# Side-chain swaps in an antibody Fv against a Microbacterium DUF222 protein

The target was a DUF222 domain-containing protein from Microbacterium, possibly represented here by a single domain. The site was largely helical, with an adjoining loop.

Target sequence: MNTTTPGNPDSIVARDHLEDVVDRLADVVDGLLKGHEEVSCMLEFDQAEALAEVLYAGHHADAAARLMHRWVLTEPDWNDDPEQAATARSWLAISVAPSELDDLDG

Starting Fv: VH: EVQLVQSGAEVKKPGSSVKVSCKASGYTFTKYYMNWVRQAPGQGLEWMGEISPHSGNAFYAQKFQGRVTITADKSTSTAYMELSSLRSEDTAVYYCARDLTPGIFGGGFAYWGQGTTVTVSS VL: DIQMTQSPSSLSASVGDRVTITCRISENKNGHLAWYQQKPGKAPKLLIYAADSLLDGVPSRFSGSGSGTDFTLTISSLQPEDFATYYCQHIEPYGSTFGQGTKLEIK

Predicted complex (target, then binder):
Amino acid sequence: MNTTTPGNPDSIVARDHLEDVVDRLADVVDGLLKGHEEVSCMLEFDQAEALAEVLYAGHHADAAARLMHRWVLTEPDWNDDPEQAATARSWLAISVAPSELDDLDG
Amino acid sequence: EVQLVQSGAEVKKPGSSVKVSCKASGYTFTKYYMNWVRQAPGQGLEWMGEISPHSGNAFYAQKFQGRVTITADKSTSTAYMELSSLRSEDTAVYYCARDLTPGIFGGGFAYWGQGTTVTVSS
Amino acid sequence: DIQMTQSPSSLSASVGDRVTITCRISENKNGHLAWYQQKPGKAPKLLIYAADSLLDGVPSRFSGSGSGTDFTLTISSLQPEDFATYYCQHIEPYGSTFGQGTKLEIK
């Protein structure tokens, strides 16, 4: 239900705030993964995948892919369940902007 | 064993509607997106849309927006695709197809129904 | 929606040949690619997902590669049962697009 005037800046501002919050979440996730590899080991697959979906929806496909990549690297049993493995491979196959990842890896 | 069984062939007049069913078995119906794909005679594959049977949310290709409605009935494990305002170019085989994996990517369409031929002629 | 172009639209080849089919996407949408085989009168069969992952039961002569906007399906040594039409599919959340198909015929 929208009770505001045409072109209401409140709707635009709310979307900008959501994007800002997900931007900050992406930075936090990348920082934790770089400095604390044990964090990804603490996630269950469903938790990692759900977080990746939020990051993707917030226009951070690269952060989502990095999260799933780190989860795979830290979970020796990731490939035991074929369906889980296929989902993980699908995330790892998306194209991302390498310049952002190179800065963090460097 | 995953199975997708579709309703039988249909012959329709231009301007009418068709509703094709897809009965799923052998898996948890609400866990995977269900997709609809059509193929006109001698032509390629055309994605029409998908539904999450869990949420009931459907998503459509822009070409079909406004003419197609995709629904799911959890109690019967059946998905439906209804196409309205039929034209002769809607003559095609219509397939339901299930994603390989759950989640937003789905991994491609691993399981397909047998197809339903819809013929639109005056 | 994105535009997908398969090349070639058709080709003739002999048993034992190496065959390469390409799929180009109009823009990178942070999705991934799947490949299908379809024989006349049958539903398509998924061969490859995530650009290069073979489904169980798909012969190892099939391989996929590529990223971004350019993707390739290769059949290393063509067999009689491989004569079919092949489709690429770009998969993104809440949307999908098929290429126009490549018909592979016996020479």

Target residues at the site lay between Glu53 and Asp62 in one stretch and between Glu83 and Val96 in another. Binder residues carry HC (heavy chain) or LC (light chain), and unprefixed residues belong to the target. Numbering runs sequentially along each chain.

All structures and binding effects below were computed, and none were measured. Each trial modified the best design so far and was compared with it; only predicted improvements were carried forward.

## 1. HC T101V + LC H32N + LC A51K

HC Thr101 in CDR-H3 rested against Glu83 and Ala86, LC His32 in CDR-L1 lay against Ser90 and Ala93, and LC Ala51 in CDR-L2 had no lasting contact. Checked in silico, the variant looked like an upgrade, and all three swaps were kept.

HC Val101 retained only Glu83. LC Asn32 and LC Lys51 hydrogen-bonded to the backbones of Ser90 and Ala93, respectively, while HC Ile104 lost its backbone bond to Glu53. Donors reaching target carbonyls plausibly helped, although no swap was isolated.

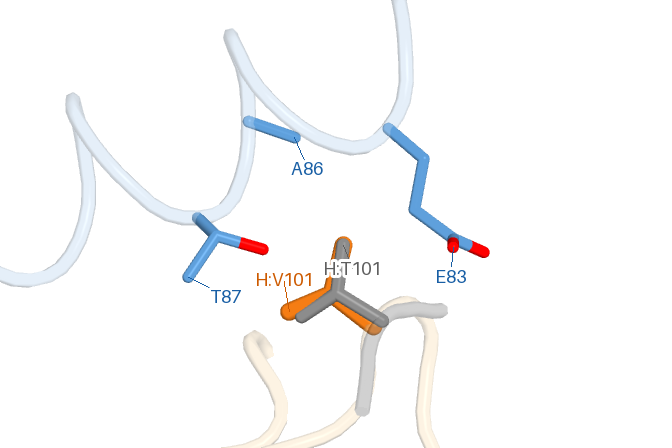
HC T101V near Glu83, Ala86 and Thr87, with the old side chain gray, the new one orange and target residues blue. Dashes in these pictures mark polar contacts in a single prediction; only those that persist from model to model count as bonds in the text.

## 2. HC V101Y + HC F105Y + LC Y49R

HC Val101 touched Glu83, and HC Phe105 in CDR-H3 sat against Tyr56, Trp91 and Ile94. The framework residue LC Tyr49 contacted Ala86 and hydrogen-bonded to Arg89. In simulations of the complex, the variant was predicted to bind far less favorably.

No reliable pose emerged. Crowding at HC 101, a hydroxyl in a hydrophobic patch, or repulsion from Arg89 could each have contributed.

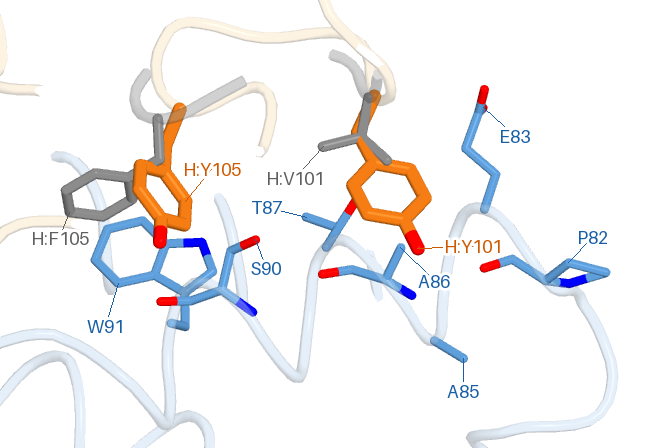
HC F105Y + HC V101Y, overlaid on the earlier pose, near Glu83, Ala86, Thr87, Ser90 and Trp91.

## 3. HC L100Q + HC F105L + LC K51R

HC Leu100 in CDR-H3 grazed Glu83 and Ala86, HC Phe105 covered Tyr56, Trp91 and Ile94, and LC Lys51 bonded to the Ala93 backbone. With these swaps made, binding was expected to be comparable, so they were not adopted.

HC Gln100 stayed peripheral, HC Leu105 covered the same patch plus Ser90, and LC Arg51 preserved the bond. Elsewhere, HC Ile104 regained its Glu53 bond, but HC Lys31 lost its salt bridge to Glu83. Gains and losses may have cancelled.

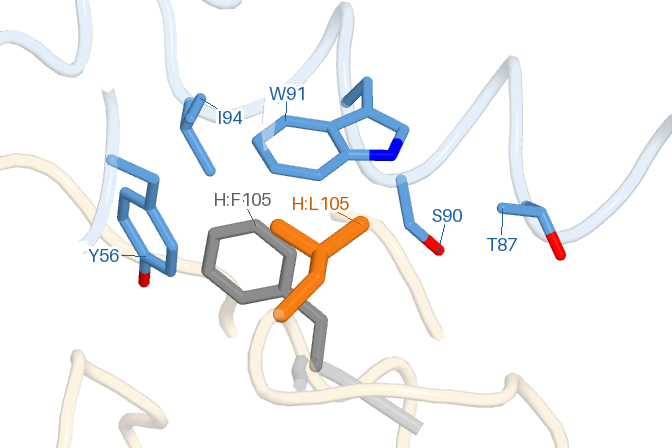
HC F105L beside Tyr56, Thr87, Ser90, Trp91 and Ile94.

## 4. LC Y49W

LC Tyr49 lay against Ala86 and hydrogen-bonded to Arg89. With LC Y49W, the Fv was predicted to bind far less avidly.

The complex could not be modelled with confidence. Tryptophan is bulkier and lacks the hydroxyl, suggesting that aromatic character alone was insufficient here.

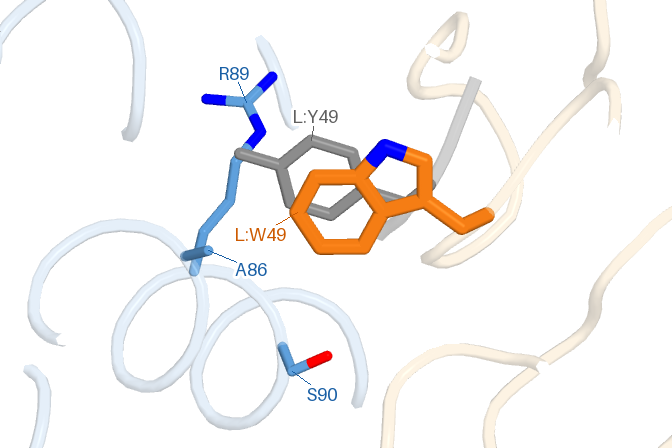
LC Y49W near Ala86, Arg89 and Ser90.

## 5. LC G31E + LC K51L + LC S53D

LC Gly31 in CDR-L1 bonded to Ser95 through its backbone, LC Lys51 bonded to the Ala93 backbone, and LC Ser53 in CDR-L2 brushed Arg89. On computational checking, this combination looked like a downgrade.

The pose shifted. LC Glu31 paired backbone to backbone with Ala93, LC Leu51 had no steady partner, and LC Asp53 formed a salt bridge with Arg89. That bridge apparently could not offset the losses, which included the contacts of LC Asn30 with Tyr56 and Ala61.

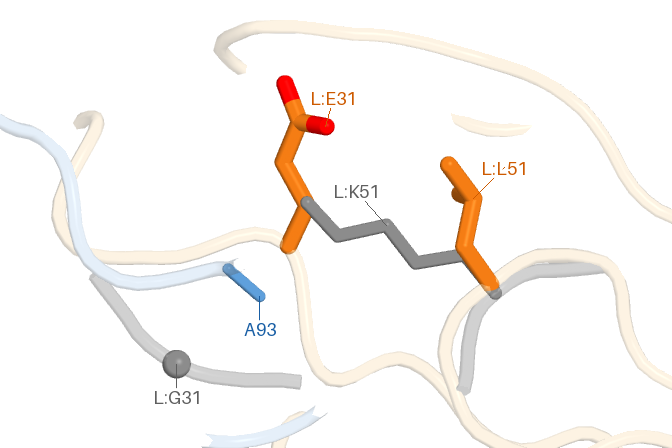
LC G31E + LC K51L near Ala93, with the old binder overlaid on the new pose.

## 6. HC K31N + LC K29W + LC Y49L

HC Lys31 in CDR-H1 formed a salt bridge with Glu83, LC Lys29 in CDR-L1 skimmed Tyr56, and LC Tyr49 engaged Ala86 and Arg89. Simulations predicted that the variant would bind much less favorably than the best design so far.

Its placement was uncertain. Asparagine removed the charge facing Glu83, and leucine could not reproduce the hydroxyl's bond to Arg89; either may have mattered.

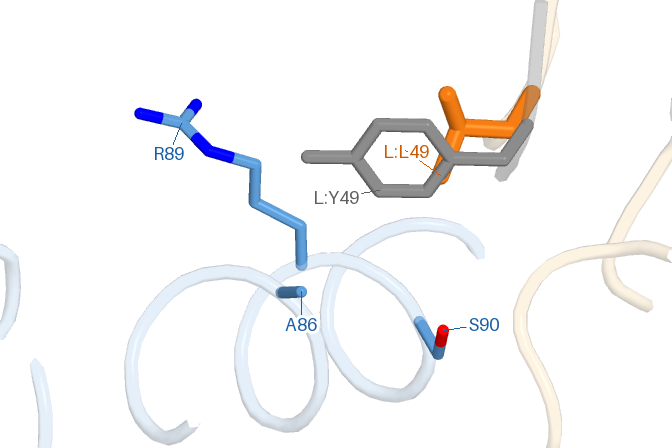
LC Y49L near Ala86, Arg89 and Ser90.

## 7. HC V101I

HC Val101 touched only Glu83. With HC V101I made, binding was expected to be better, and the swap was carried forward.

Isoleucine reached Ala86 and Thr87 as well, and HC Phe105 and LC Asn32 gained contacts with Ser90. One extra carbon probably filled space against the helix while preserving the branched shape.

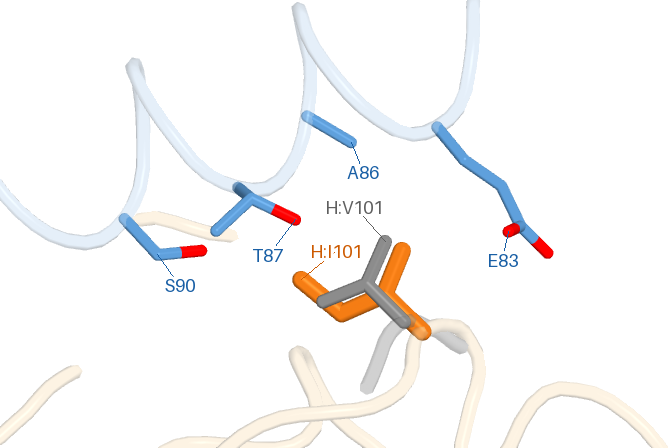
HC V101I against Glu83, Ala86, Thr87 and Ser90.

## 8. HC Y32T + HC G107R + LC Y49D

HC Tyr32 in CDR-H1 touched and hydrogen-bonded to Glu83, HC Gly107 in CDR-H3 grazed Ser90, and LC Tyr49 engaged Ala86 and Arg89. As modelled, this variant might well bind the target much less avidly.

No dependable pose was found, although aspartate could in principle pair with Arg89. Losing both tyrosines, or crowding at the former glycine, was a plausible cause.

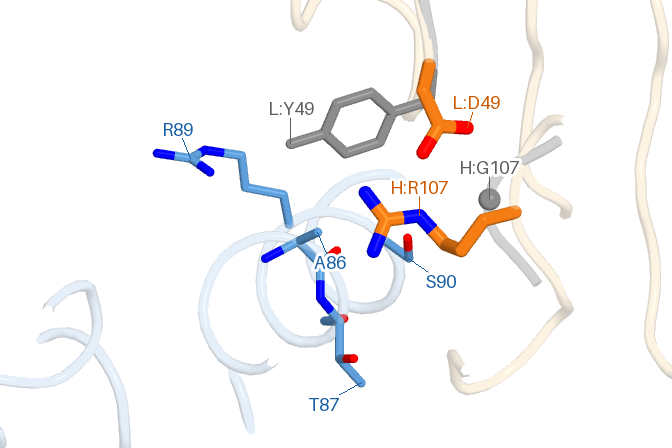
HC G107R + LC Y49D, overlaid on the earlier pose, near Ala86, Thr87, Arg89 and Ser90.

## 9. HC Y32F + HC G107D + LC G31K

HC Tyr32 bonded to Glu83, HC Gly107 lay near Ser90, and LC Gly31 lightly touched Tyr56, Ala93, Ile94 and Ser95. Checked in silico, the set looked like a large downgrade.

The binding geometry remained unresolved. Phenylalanine lacked the hydroxyl for Glu83, and both glycine positions may have had little room for charged side chains.

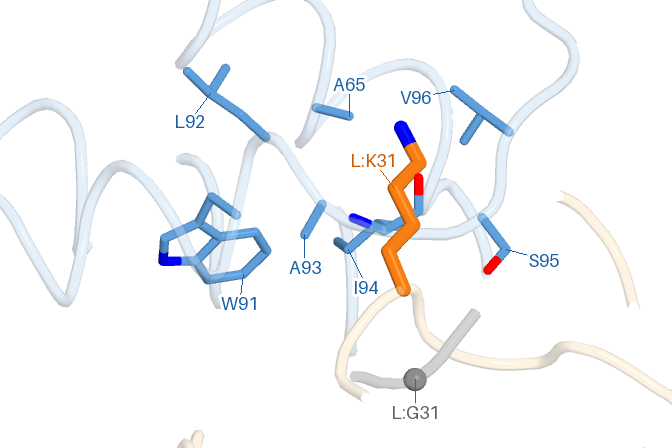
LC G31K, overlaid on the earlier pose, near Trp91, Ala93, Ile94, Ser95 and Val96.

## 10. HC Y32I + HC G107R + LC P93F

HC Tyr32 held Glu83, HC Gly107 bordered Ser90, and LC Pro93 in CDR-L3 rested on Tyr56. In simulations, the variant's predicted binding was far less favorable.

The model gave no trustworthy pose. As in trials 8 and 9, HC Tyr32 and HC Gly107 changed together, so their effects could not be separated, and LC Phe93 could not be judged.

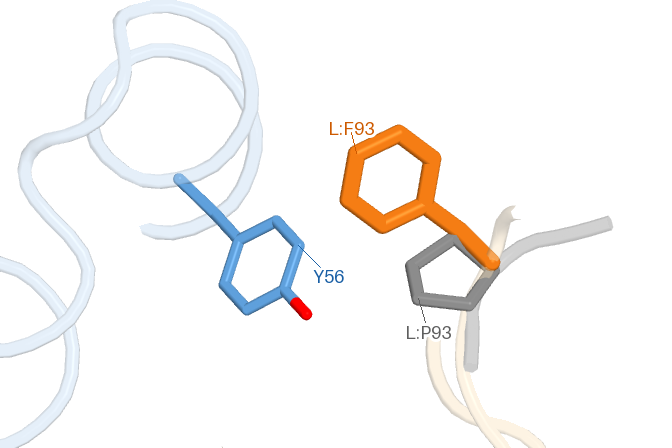
LC P93F, overlaid on the earlier pose, beside Tyr56.

## 11. LC P93Q

LC Pro93 lay against Tyr56. With LC P93Q made, binding was expected to be poorer.

Glutamine kept that contact, bonded to Tyr56 through its own backbone, and bonded to the Ala57 backbone. However, HC Ile101 left Glu83, HC Ile104 left Trp91, and LC Asn30 lost its Tyr56 bond. These losses may have outweighed the gains in this background.

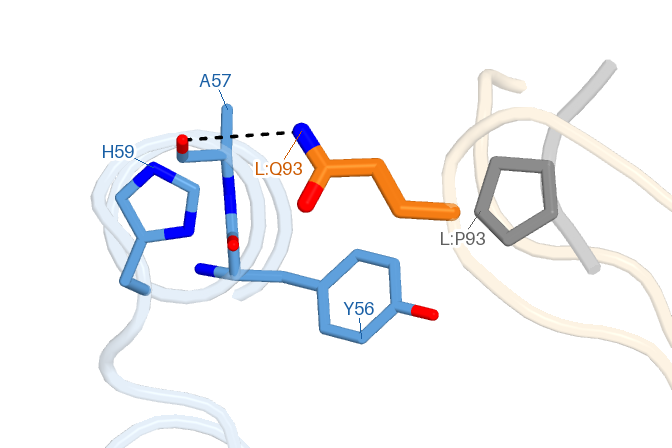
LC P93Q near Tyr56, Ala57 and His59.

## 12. HC K31T + HC Y32N + HC I101S

All three original residues contacted Glu83: HC Lys31 by a salt bridge, HC Tyr32 by a hydrogen bond, and HC Ile101 by packing that extended to Ala86 and Thr87. With these swaps, the Fv was predicted to bind far less avidly.

No pose was convincing. The shorter, neutral replacements probably dismantled the cluster around Glu83.

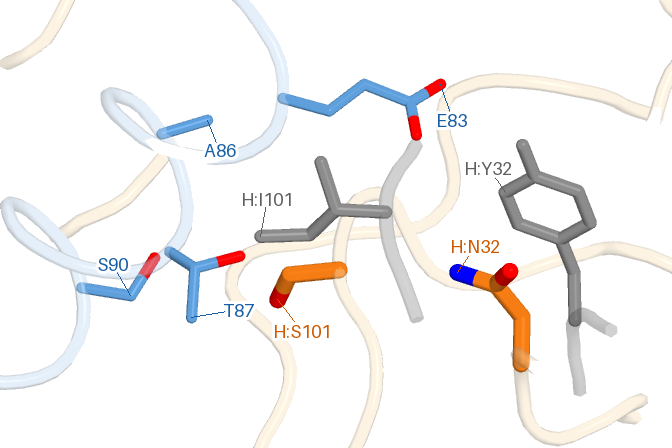
HC I101S + HC Y32N near Glu83, Ala86, Thr87 and Ser90.

## 13. HC Y33H + HC F105L + LC P93Q

HC Tyr33 in CDR-H1 had no steady contact, HC Phe105 covered Tyr56, Ser90, Trp91 and Ile94, and LC Pro93 touched Tyr56. On computational checking, the combination looked like an upgrade, and it became the best design so far.

HC His33 remained out of contact, HC Leu105 covered the same patch, and LC Gln93 hydrogen-bonded with Tyr56, including its backbone. LC Asn28 reached Val96, LC Asn30 bonded to Asp62, and HC Ile104 bonded to Glu53. LC P93Q alone had been unfavorable, so its effect seemed to depend on the accompanying swaps. The smaller leucine may have let the loops resettle, but the contacts did not establish this.

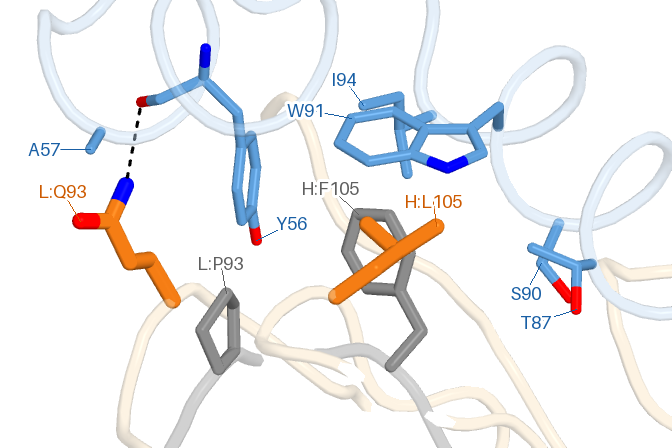
HC F105L + LC P93Q near Tyr56, Ala57, Ser90, Trp91 and Ile94.

## 14. LC N28I

LC Asn28 in CDR-L1 touched Val96 and bonded to its backbone. In simulations, the LC N28I variant was predicted to bind about as favorably as the best design so far, and it was not retained.

Isoleucine contacted Pro98 instead, while LC Asn30 traded Ala61, Asp62 and Ile94 for Tyr56, Ala97 and Glu100. This edge of the site appeared to permit alternative arrangements.

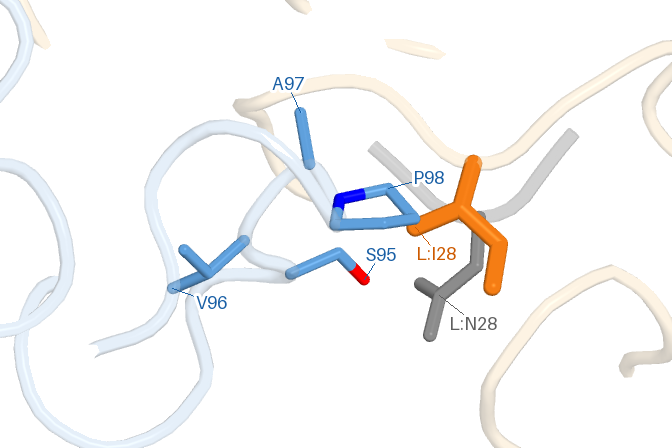
LC N28I beside Ser95, Val96, Ala97 and Pro98.

## 15. HC L100K + HC I104R + LC Q93Y

HC Leu100 grazed Glu83 and Ala86. HC Ile104 in CDR-H3 touched Glu53 and Tyr56, bonding to Glu53 through its backbone, and LC Gln93 bonded with Tyr56. With these swaps made, binding was expected to be poorer.

Neither HC Lys100 nor HC Arg104 formed a salt bridge, and the arginine only brushed Glu53. LC Tyr93 bonded to Glu53 and Tyr56, but LC Tyr49 lost Arg89 and HC Leu105 lost Ile94. The disrupted contacts probably outweighed the new ones.

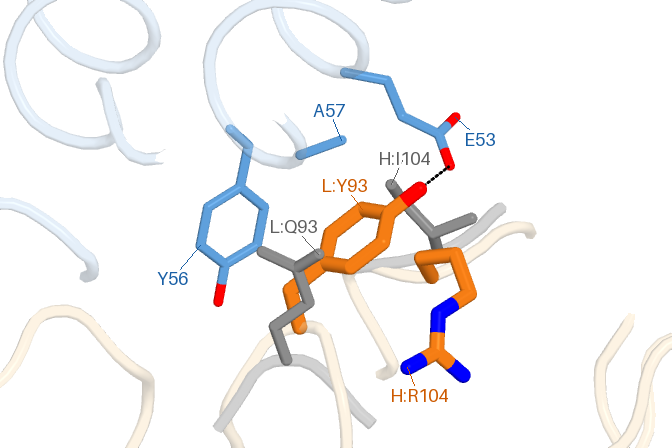
LC Q93Y + HC I104R near Glu53, Tyr56 and Ala57.

## 16. LC N32Y

LC Asn32 hydrogen-bonded to the Ser90 backbone. With LC N32Y, the modelled Fv might well bind much less avidly.

Tyrosine lay against Ser90, Ala93 and Ile94 without that bond. LC Lys51 lost its bond to Ala93, and LC Asn30 lost those to Asp62 and Ile94. The ring likely disturbed a polar network suited to a compact amide.

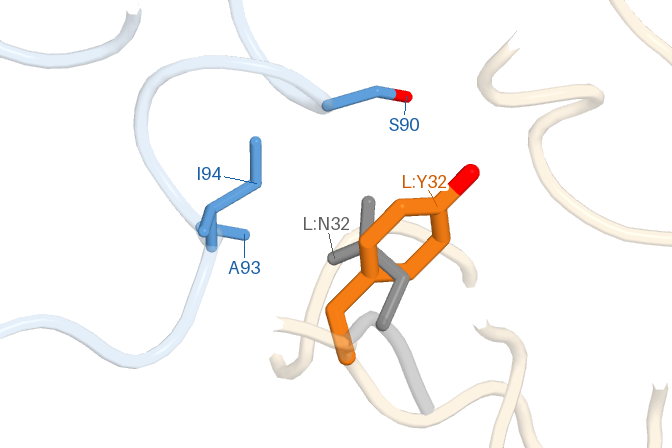
LC N32Y against Ser90, Ala93 and Ile94.

## 17. HC I101T + LC N32H + LC Q93P

HC Ile101 contacted Ala86 and Thr87, LC Asn32 bonded to Ser90, and LC Gln93 bonded with Tyr56. Checked in silico, restoring their starting residues looked like a large downgrade.

HC Thr101 touched Glu83 and Ala86 but missed Thr87. LC His32 and LC Pro93 made contact without hydrogen bonds, and LC Asn30 lost Asp62. The lost bonds and reduced packing probably acted together.

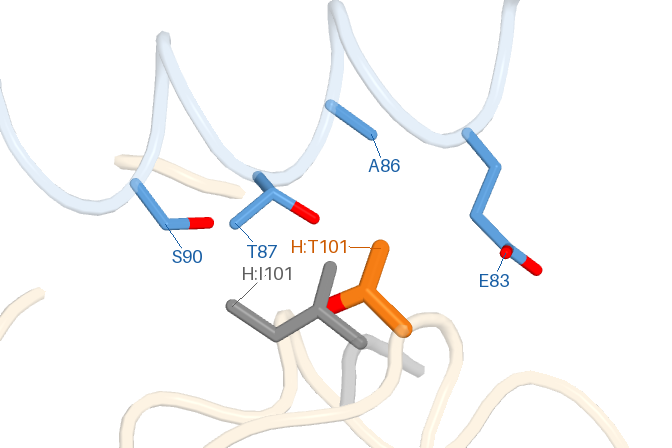
HC I101T near Glu83, Ala86, Thr87 and Ser90.

## 18. HC I104P

HC Ile104 touched Glu53 and Tyr56 and bonded to Glu53 through its backbone. In simulations of the complex, the HC I104P variant was predicted to bind less favorably.

Proline kept both contacts and added Trp91, but had no backbone NH to offer Glu53. LC Asn30 also lost its bonds to Asp62 and Ile94, and LC Lys51 its bond to Ala93. Because trial 1 improved despite losing the Glu53 bond, these wider changes may have mattered more.

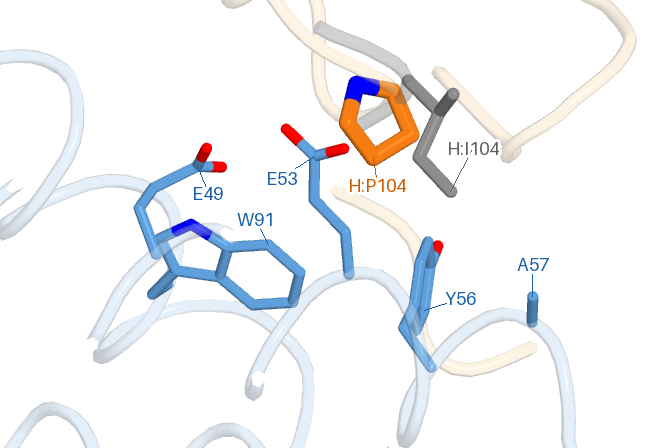
HC I104P near Glu53, Tyr56, Ala57 and Trp91.

## Best design and what the target favors

The best design came from trial 13 and carried HC Y33H + HC T101I + HC F105L + LC H32N + LC A51K + LC P93Q. It was predicted to bind far better than the starting Fv, with a confidently modelled interface.

Final Fv: VH: EVQLVQSGAEVKKPGSSVKVSCKASGYTFTKYHMNWVRQAPGQGLEWMGEISPHSGNAFYAQKFQGRVTITADKSTSTAYMELSSLRSEDTAVYYCARDLIPGILGGGFAYWGQGTTVTVSS VL: DIQMTQSPSSLSASVGDRVTITCRISENKNGNLAWYQQKPGKAPKLLIYAKDSLLDGVPSRFSGSGSGTDFTLTISSLQPEDFATYYCQHIEQYGSTFGQGTKLEIK

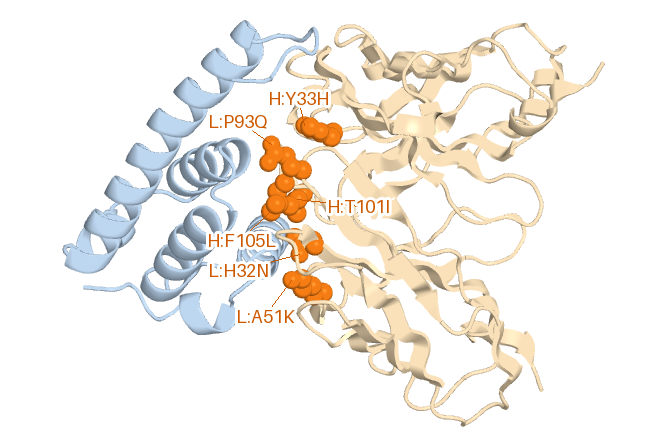
The final complex, with the target pale blue, the binder pale orange and side chains differing from the start as orange spheres.

The predictions favored branched hydrophobic side chains in CDR-H3: HC Ile101 against Ala86 and Thr87, HC Ile104 against Glu53 and Tyr56, and HC Leu105 against Tyr56, Trp91 and Ile94. They also favored keeping HC Lys31 and HC Tyr32 at Glu83, although neither was tested alone, and LC Tyr49 at Arg89.

Elsewhere on the light chain, they favored hydrogen-bond donors: LC Asn32 for the Ser90 backbone, a long basic residue at LC 51 for the Ala93 backbone, and LC Asn30 for Asp62 and Ile94. LC Gln93 suited Tyr56 only with its companion swaps, whereas LC 28 tolerated either asparagine or isoleucine.

The predictions argued against a bulky ring at LC 32, proline at HC 104 and any tested replacement of LC Tyr49. Charged residues in place of HC Gly107, LC Gly31 or HC Ile104 also appeared unfavorable, though only combinations were tested.